Binder design notes: a 76-residue minibinder against a MarR family regulator

The target is a DNA-binding MarR family transcriptional regulator from the Terrabacteria group, and the sequence used may be one domain of it.

Target sequence: MLVSEAVYALGQRGVPATVNAIAHEIGIDQSGASRLIKSATAAGYVVMAASAADGRLREASLTLAGRTMLDQAHRWQEEIFDQLTTGWSEKKRRDFQQAMTDLMDRSYAMEA

Starting binder sequence: SLSPSFRQAMAILFYGSEERFEEAKPVFEAYGKGEISLVELFEALIEIARKAGDESYSDRRIEDLKAAVEELKEEE

Predicted starting complex, target first:
């Protein structure tokens, strides 16, 4: 799921989804990214292929199954968050989302 | 909708399994009621993930999250 999300985001920006780009997008090291990519590939969600622009580069792309899984995962994540935050105000939900996003980004900067 | 970083947090800290989801529920409820602070919520979620020891994240990842929480505490 994390790899599929990163490949989707990189594709939206027109950035080749190399292992380095995916690792940077997720905020983990390259060995961690490689393991997640292997899992996503084995599941049929991602394929790695030589870049048309540079045959030395390997780029990830989403299969149809990967895009379908990602759409379902996004809906599931939103349902889970709604369940966990039952009774919260919308402001509290937004503040928490921002705070958690900031925490994650801060934690990845430490790994730098 | 949800940012990529937040979705990654969900995968690591909130619901990696049914067991972890069930452990997270009372902590979220306590925060929603104002019984614990935001920092206390983060610390609890990180500890749940540390105990689970899932292959999708490293011990280093957990330590970096703990350090990030400590920085937030210093800023308050």
């Amino acid at each position: 799921m994390l790899v599929s999300e990163a490949v989707y985001a990189l594709g939206q920006r027109g950035v080749p989804a190399t292992v380095n780009a995916i690792a940077h997008e997720i905020g983990i090291d390259q060995s961690g990214a490689s393991r997640l990519i292997k899992s996503a590939t084995a599941a049929g969600y991602v394929v790695m292929a030589a870049s048309a622009a540079d045959g030395r580069l390997r780029e990830a792309s989403l299969t149809l199954a990967g895009r379908t899984m990602l759409d379902q995962a996004h809906r599931w994540q939103e349902e889970i968050f709604d369940q966990l935050t039952t009774g919260w105000s919308e402001k509290k939900r937004r503040d928490f989302q921002q705070a958690m996003t900031d925490l994650m980004d801060r934690s990845y900067a430490m790994e730098a | 909708s949800l940012s990529p970083s937040f979705r990654q947090a969900m995968a690591i800290l909130f619901y990696g399994s049914e067991e972890r989801f069930e452990e997270a529920k009372p902590v979220f409820e306590a925060y929603g009621k104002g019984e614990i602070s935001l920092v206390e919520l983060f610390e609890a979620l990180i500890e749940i993930a540390r105990k689970a020891g899932d292959e999708s994240y490293s011990d280093r990842r957990i330590e970096d999250l703990k350090a990030a929480v400590e920085e937030l505490k210093e800023e308050e």

Everything below is computed, not measured: the structures are predicted, and each effect comes from comparing how a structure prediction model scores the interface with and without the change.

The first candidate carries Q8M, in the binder's first helix. In the starting design, which is the incumbent here, Gln8 only grazes Leu2, Ile26, Met104 and Tyr108 of the target. With Met8 in place, predicted binding is stronger, and Q8M is carried forward. The new side chain packs against the target's Glu5, Ala6 and Glu25. Some binder contacts shift elsewhere: Pro4 now reaches the target's Gln12, while Met10 loses Phe81 and Phe14 loses Phe96. A likely reason for the gain is that Met is about as long as Gln but nonpolar, so it can be buried at less cost.

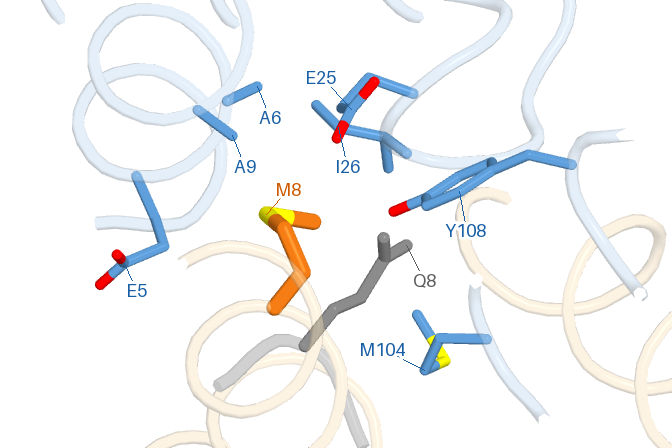
Close-up of Q8M, with the old side chain in gray, the new one in orange and target residues Glu5, Ala6, Ala9, Glu25, Ile26, Met104 and Tyr108 in blue. These views use one predicted model apiece and draw its polar contacts as dashes; the text goes by what most predictions agree on, which may be fewer bonds.

The next candidate adds L2M, in the loop that leads into the binder's first helix. Leu2 of the incumbent packs against Glu78 and Gln97 of the target. Predicted binding is stronger again, so the incumbent now holds Q8M and L2M. Met2 keeps Glu78, gives up Gln97, and gains the target's Gln77 and Phe81. Both residues are nonpolar, so the difference probably lies in the longer, more flexible Met side chain, which finds an aromatic partner in Phe81.

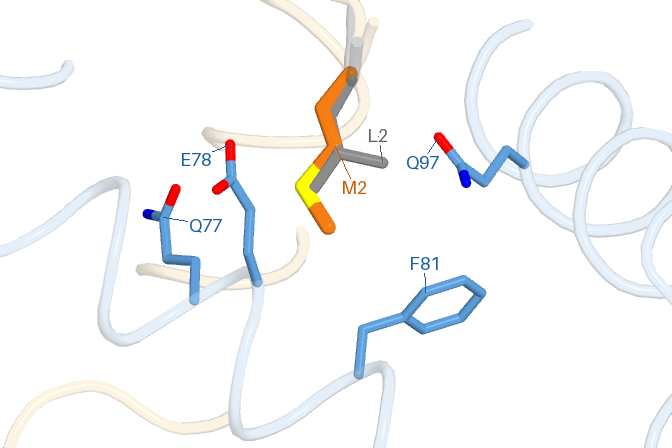
Close-up of L2M, with target residues Gln77, Glu78, Phe81 and Gln97.

S56M is tried in the loop between the binder's third and fourth helices, where Ser56 does little more than brush the target's Ile28. Predicted binding is about the same, and the incumbent stays as it is. Met56 does pack against Ile28 and Leu36 of the target, as a larger nonpolar side chain might be expected to. In the same model, though, two contacts from the binder's fourth helix disappear: Ala68 with Met110, and Glu71's packing on Arg106. These losses may offset the local gain.

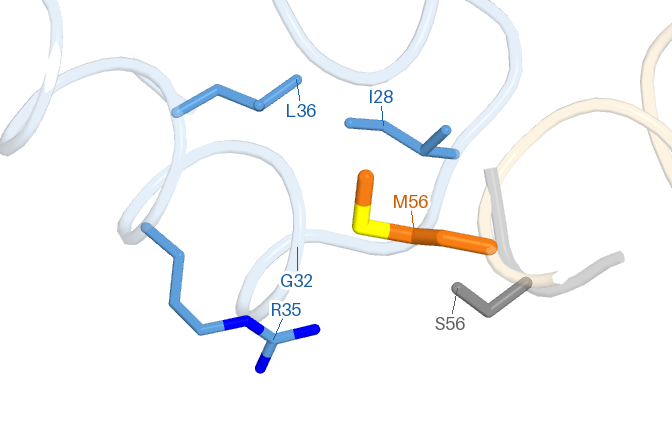
Close-up of S56M, with target residues Ile28, Gly32, Arg35 and Leu36.

One residue along the same loop, the mutation is Y57H. Tyr57 of the incumbent packs against the target's Leu2 and Ile28. Predicted binding is stronger with the change, and Y57H joins Q8M and L2M in the incumbent. Yet His57 itself touches the target less than Tyr57 did, keeping only a light contact with Ile28. What appears instead is next door: the side chain of the binder's Ser58 now hydrogen-bonds to the backbone of the target's Ile26. That bond may contribute, but the contacts do not fully explain the improvement.

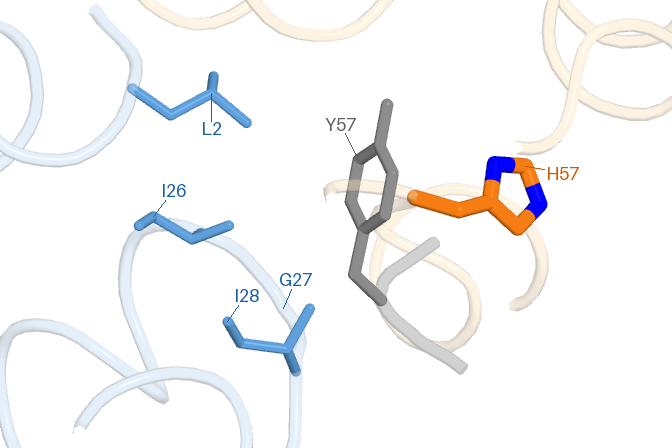
Close-up of Y57H, with target residues Leu2, Ile26, Gly27 and Ile28.

F42K changes the binder's third helix. Phe42 sits against a largely nonpolar patch of the target, packing on Phe96, Ala99, Met100 and Leu103. Predicted binding is weaker with Lys there, and the mutation is dropped. Lys42 holds on to Met100 alone. Other contacts rearrange too, with the binder's Leu38 gaining Asp95 and Ala99 while Ala9 loses Met100. The probable cause is plain: a charged, flexible side chain replaces an aromatic one where the target offers mostly nonpolar surface.

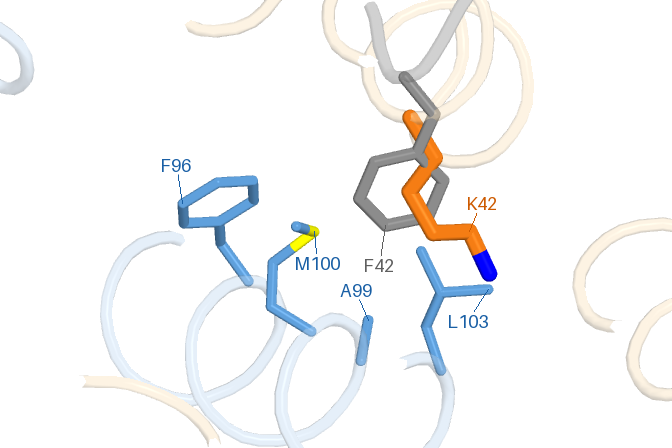
Close-up of F42K, with target residues Phe96, Ala99, Met100 and Leu103.

P4N falls near the start of the binder's first helix, where Pro4 packs against Ala9 and Gln12 of the target. This candidate also comes out with weaker predicted binding, so Pro4 stays. Asn4 keeps Gln12 but loses Ala9. The two Met residues introduced earlier slip a little as well: Met2 no longer packs on the target's Gln77, nor Met8 on Ala6. Swapping a nonpolar residue for a polar one beside Ala9 is a reasonable explanation.

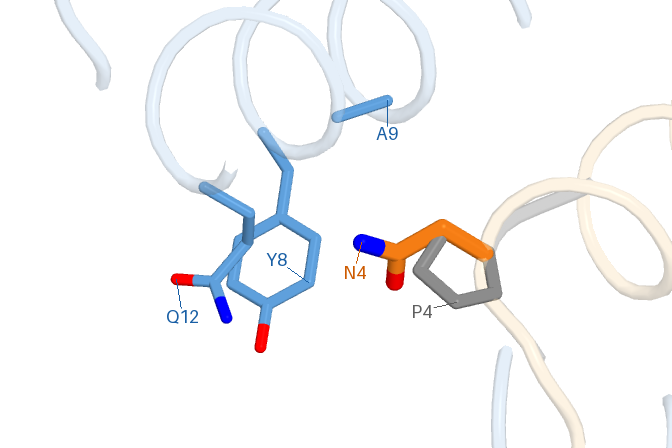
Close-up of P4N, with target residues Tyr8, Ala9 and Gln12.

Two mutations are made together in the following candidate, S5I in the first helix and A24F in the second. Ser5 packs on the target's Thr101 and hydrogen-bonds to Asp105, while Ala24 barely meets Leu84. Predicted binding does not change appreciably, and neither mutation is kept. Ile5 retains Thr101 and adds Met104 but loses the hydrogen bond, which may amount to an even trade. Phe24, despite its size, still only skims Leu84. Because the two were made together, their separate effects cannot be told apart.

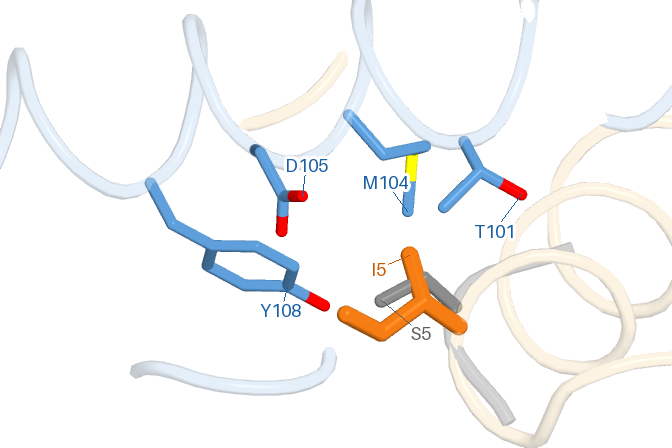
Close-up of S5I, with target residues Thr101, Met104, Asp105 and Tyr108.

S58R returns to the loop before the binder's fourth helix. In the incumbent, the side chain of Ser58 hydrogen-bonds to the backbone of the target's Ile26. Replacing it leaves predicted binding roughly where it was, and Ser58 is retained. Arg58 makes no steady contact with the target, and the binder's neighbouring Arg60 loses its contacts with Gly27. Against that, Tyr15 of the binder gains a hydrogen bond to the target's Glu5, and Phe14 gains packing on Trp76. Gains at one end of the interface may be balancing losses at the other.

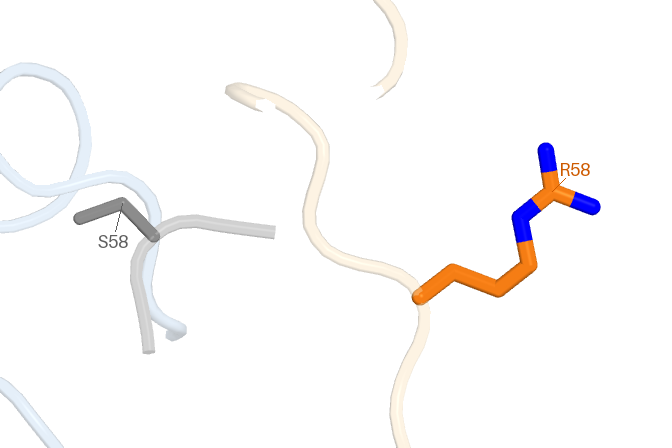
Close-up of S58R, with the old binder laid onto the new pose and no target residue close enough to be drawn.

Another pair follows: S5G in the first helix and F21Y in the second. Ser5 has the Thr101 packing and Asp105 hydrogen bond already described, and Phe21 packs on the target's Ile80, Gln83 and Leu84. The pair makes no clear difference to predicted binding, so the incumbent is unchanged. Gly5 gives up both of Ser5's interactions and only grazes Met104. Tyr21 keeps all of Phe21's packing and adds a hydrogen bond to Gln83. A loss at one position may be hiding a gain at the other, but this candidate cannot show it.

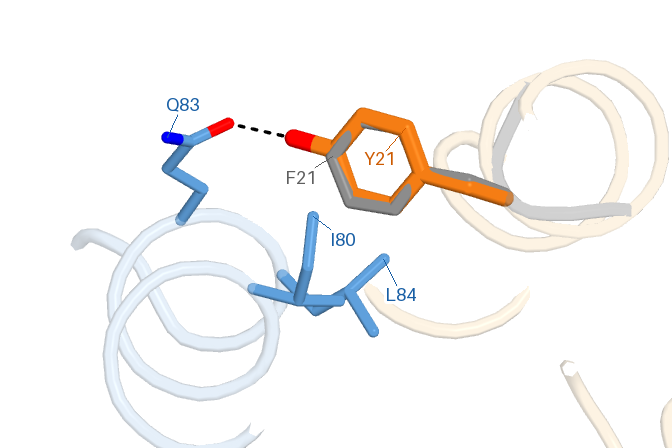
Close-up of F21Y, with target residues Ile80, Gln83 and Leu84.

L65E is in the binder's fourth helix. Leu65 packs against Leu103, Met104 and Ser107 of the target. Here predicted binding is much weaker, and Leu65 stays. Glu65 barely meets the same three residues, and the binder's Arg60 loses its contacts with Gly27. A negative charge set against Leu103 and Met104 is the likely problem, since neither nonpolar side chain can compensate it.

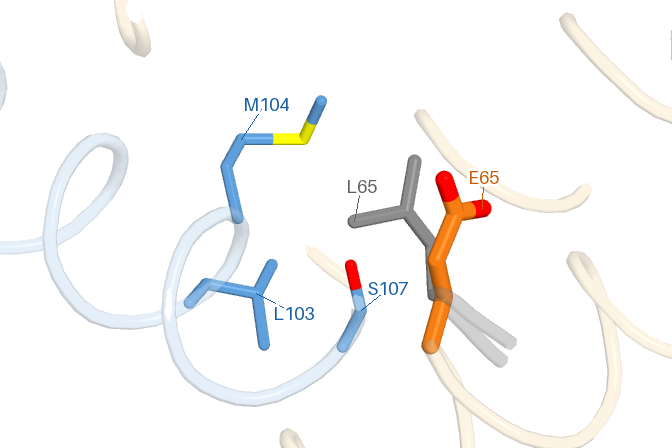
Close-up of L65E, with target residues Leu103, Met104 and Ser107.

R61L affects the neighbouring residue on that helix. Arg61 hydrogen-bonds to the backbone of the target's His24 and to Ser107, and packs on Met104 and Tyr108. Despite all this, predicted binding holds about level without it, and the incumbent keeps Arg61. Leu61 spreads light contacts over Glu25, Ile26, Gly27, Met104, Ser107 and Tyr108, and packs firmly on none of them. Elsewhere, the binder's Tyr15 gains a hydrogen bond to Glu5, while Ser58 loses its bond to Ile26. The contacts do not settle why the result is so even.

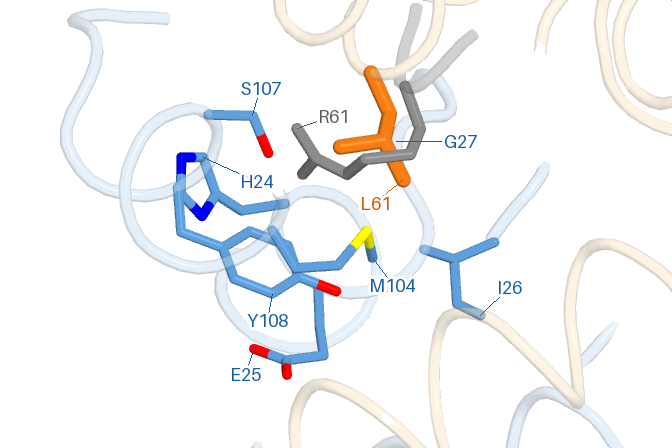
Close-up of R61L, with target residues His24, Glu25, Ile26, Gly27, Met104, Ser107 and Tyr108.

A11I and L65K are tried together. Ala11, in the first helix, lightly touches the target's Leu2, Glu5 and Gln77, and Leu65 has the packing described above. Predicted binding is much weaker, and both mutations are discarded. Locally the model looks favourable: Ile11 packs on Leu2 and Glu5, and Lys65 keeps all three of Leu65's partners while adding a hydrogen bond to Ser107. However, the binder's Ser5 loses both Thr101 and Asp105, and Pro4 loses Gln12. A charge beside Leu103 and Met104 is again a plausible cause, but Ile11 may share the blame.

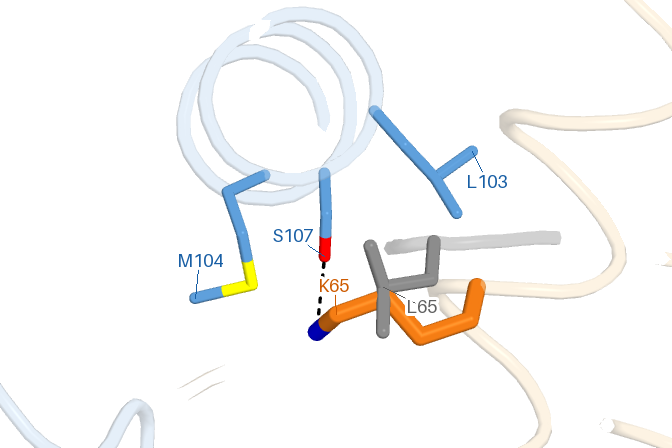
Close-up of L65K, with target residues Leu103, Met104 and Ser107.

L65A tests the same position with a small nonpolar residue in place of Leu65, which packs on Leu103, Met104 and Ser107. Predicted binding is nearly identical to the incumbent's, and Leu65 remains. Ala65 only skims Leu103 and Ser107, while the binder's Ser3, Ala11 and Phe14 gain packing on Thr101, Glu5 and Trp76 respectively. Set beside L65E, this suggests that the trouble with Glu is more its charge than the loss of Leu's bulk.

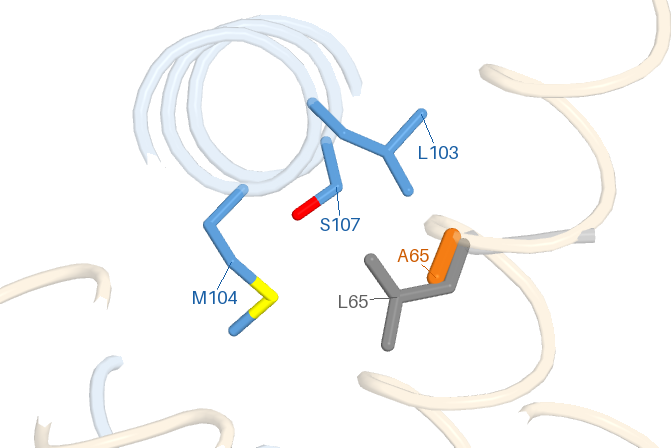
Close-up of L65A, with target residues Leu103, Met104 and Ser107.

The next pair is Y15G, in the loop after the binder's first helix, and F21V, in its second helix. Tyr15 packs on the target's Leu2, and Phe21 on Ile80, Gln83 and Leu84. Predicted binding is stronger, and both mutations enter the incumbent alongside Q8M, L2M and Y57H. Gly15 has no steady contact with the target. Val21 keeps Ile80 and Leu84 and exchanges Gln83 for Trp76, which the binder's Phe14 now also reaches. A smaller nonpolar residue at 21 may let the two chains settle closer around Trp76, but neither mutation is tested alone, so the credit stays with the pair.

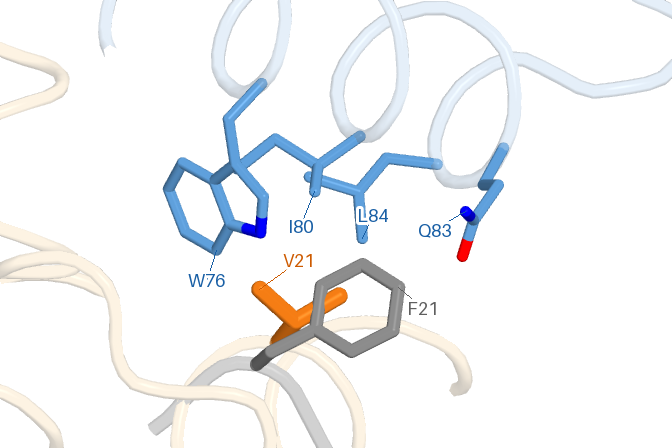
Close-up of F21V, with target residues Trp76, Ile80, Gln83 and Leu84.

G32N lies at the binder's second helix, where Gly32 makes only light contact with Trp88 and Lys92 of the target. Predicted binding is not noticeably altered, and Gly32 stays. Asn32 packs on Trp88 and hydrogen-bonds to Lys92, as a polar side chain can. These added contacts bring no visible benefit, and the model offers no clear reason.

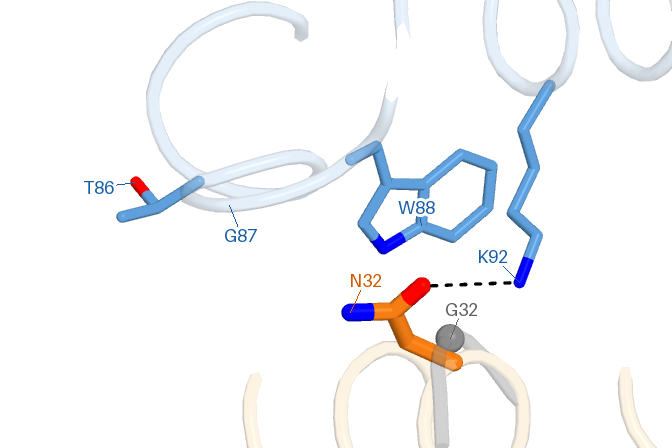
Close-up of G32N, with target residues Thr86, Gly87, Trp88 and Lys92.

I12N alters the first helix at Ile12, which just touches the target's Leu2, Glu25, Ile26 and Met104. The change has little effect on predicted binding, and the incumbent keeps Ile12. Asn12 retains faint contact with Leu2 and Met104. Since Ile12 had no firm packing to lose, a polar replacement plausibly costs little here.

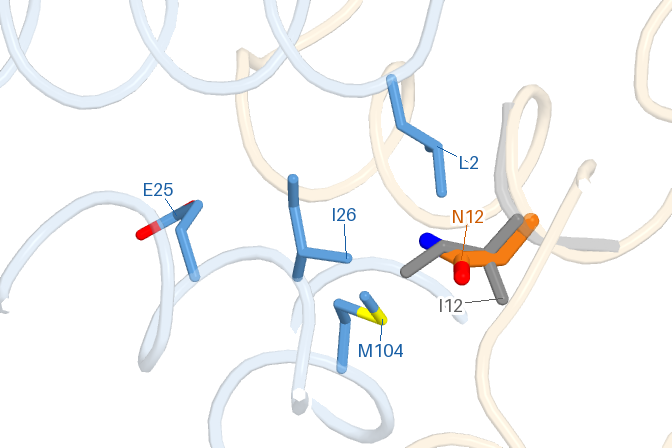
Close-up of I12N, with target residues Leu2, Glu25, Ile26 and Met104.

The best design overall is therefore the incumbent carrying L2M, Q8M, Y15G, F21V and Y57H. Its predicted binding is much stronger than that of the starting design.

Final binder sequence: SMSPSFRMAMAILFGGSEERVEEAKPVFEAYGKGEISLVELFEALIEIARKAGDESHSDRRIEDLKAAVEELKEEE

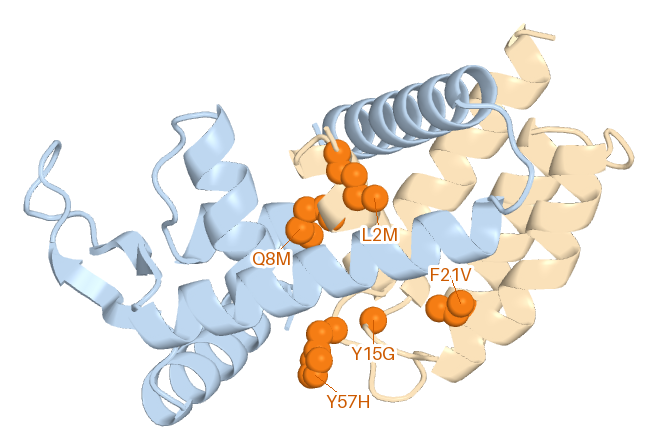
The whole final complex, with the target in pale blue, the binder in pale orange and the side chains that differ from the start shown as orange spheres.

What this target wants from a binder, as far as the predictions go, is a largely nonpolar face with polar and charged contacts around it. Along the binder's first helix and the loop before it, the predictions favor Met at positions 2 and 8 and Pro rather than Asn at 4. Phe6, Met10, Leu13 and Phe14 add nonpolar packing in the final model but were never varied. On the third helix, Phe42 suits the patch formed by the target's Phe96, Ala99, Met100 and Leu103, and Lys is a poor substitute.

Position 65 on the fourth helix calls for an uncharged, nonpolar side chain. Leu and Ala are predicted to do equally well, Glu does much worse, and Lys does much worse in the one candidate that has it, though A11I was present too. At position 21, Val is favored only in company with Gly15, and Tyr was neutral only in company with Gly5. His is favored over Tyr at 57, for reasons the contacts leave open.

Charge has its place nearer the target's own charged residues. In the final model, the binder's Arg7 pairs with Glu78, Arg61 with Glu111, and Glu71 and Glu75 with Arg106. Of these, only Arg61 was varied, and Leu did as well there, so that pairing does not look essential. The binder's Asp64 sits close to the target's Glu111, a like charge that may be worth relieving, though this is untested.

The main thing to avoid is placing charge against the target's nonpolar patch around Phe96, Met100, Leu103 and Met104. It is also unwise to count contacts as gains in themselves: S56M and G32N both add them without strengthening predicted binding, while Y57H improves it with fewer contacts of its own.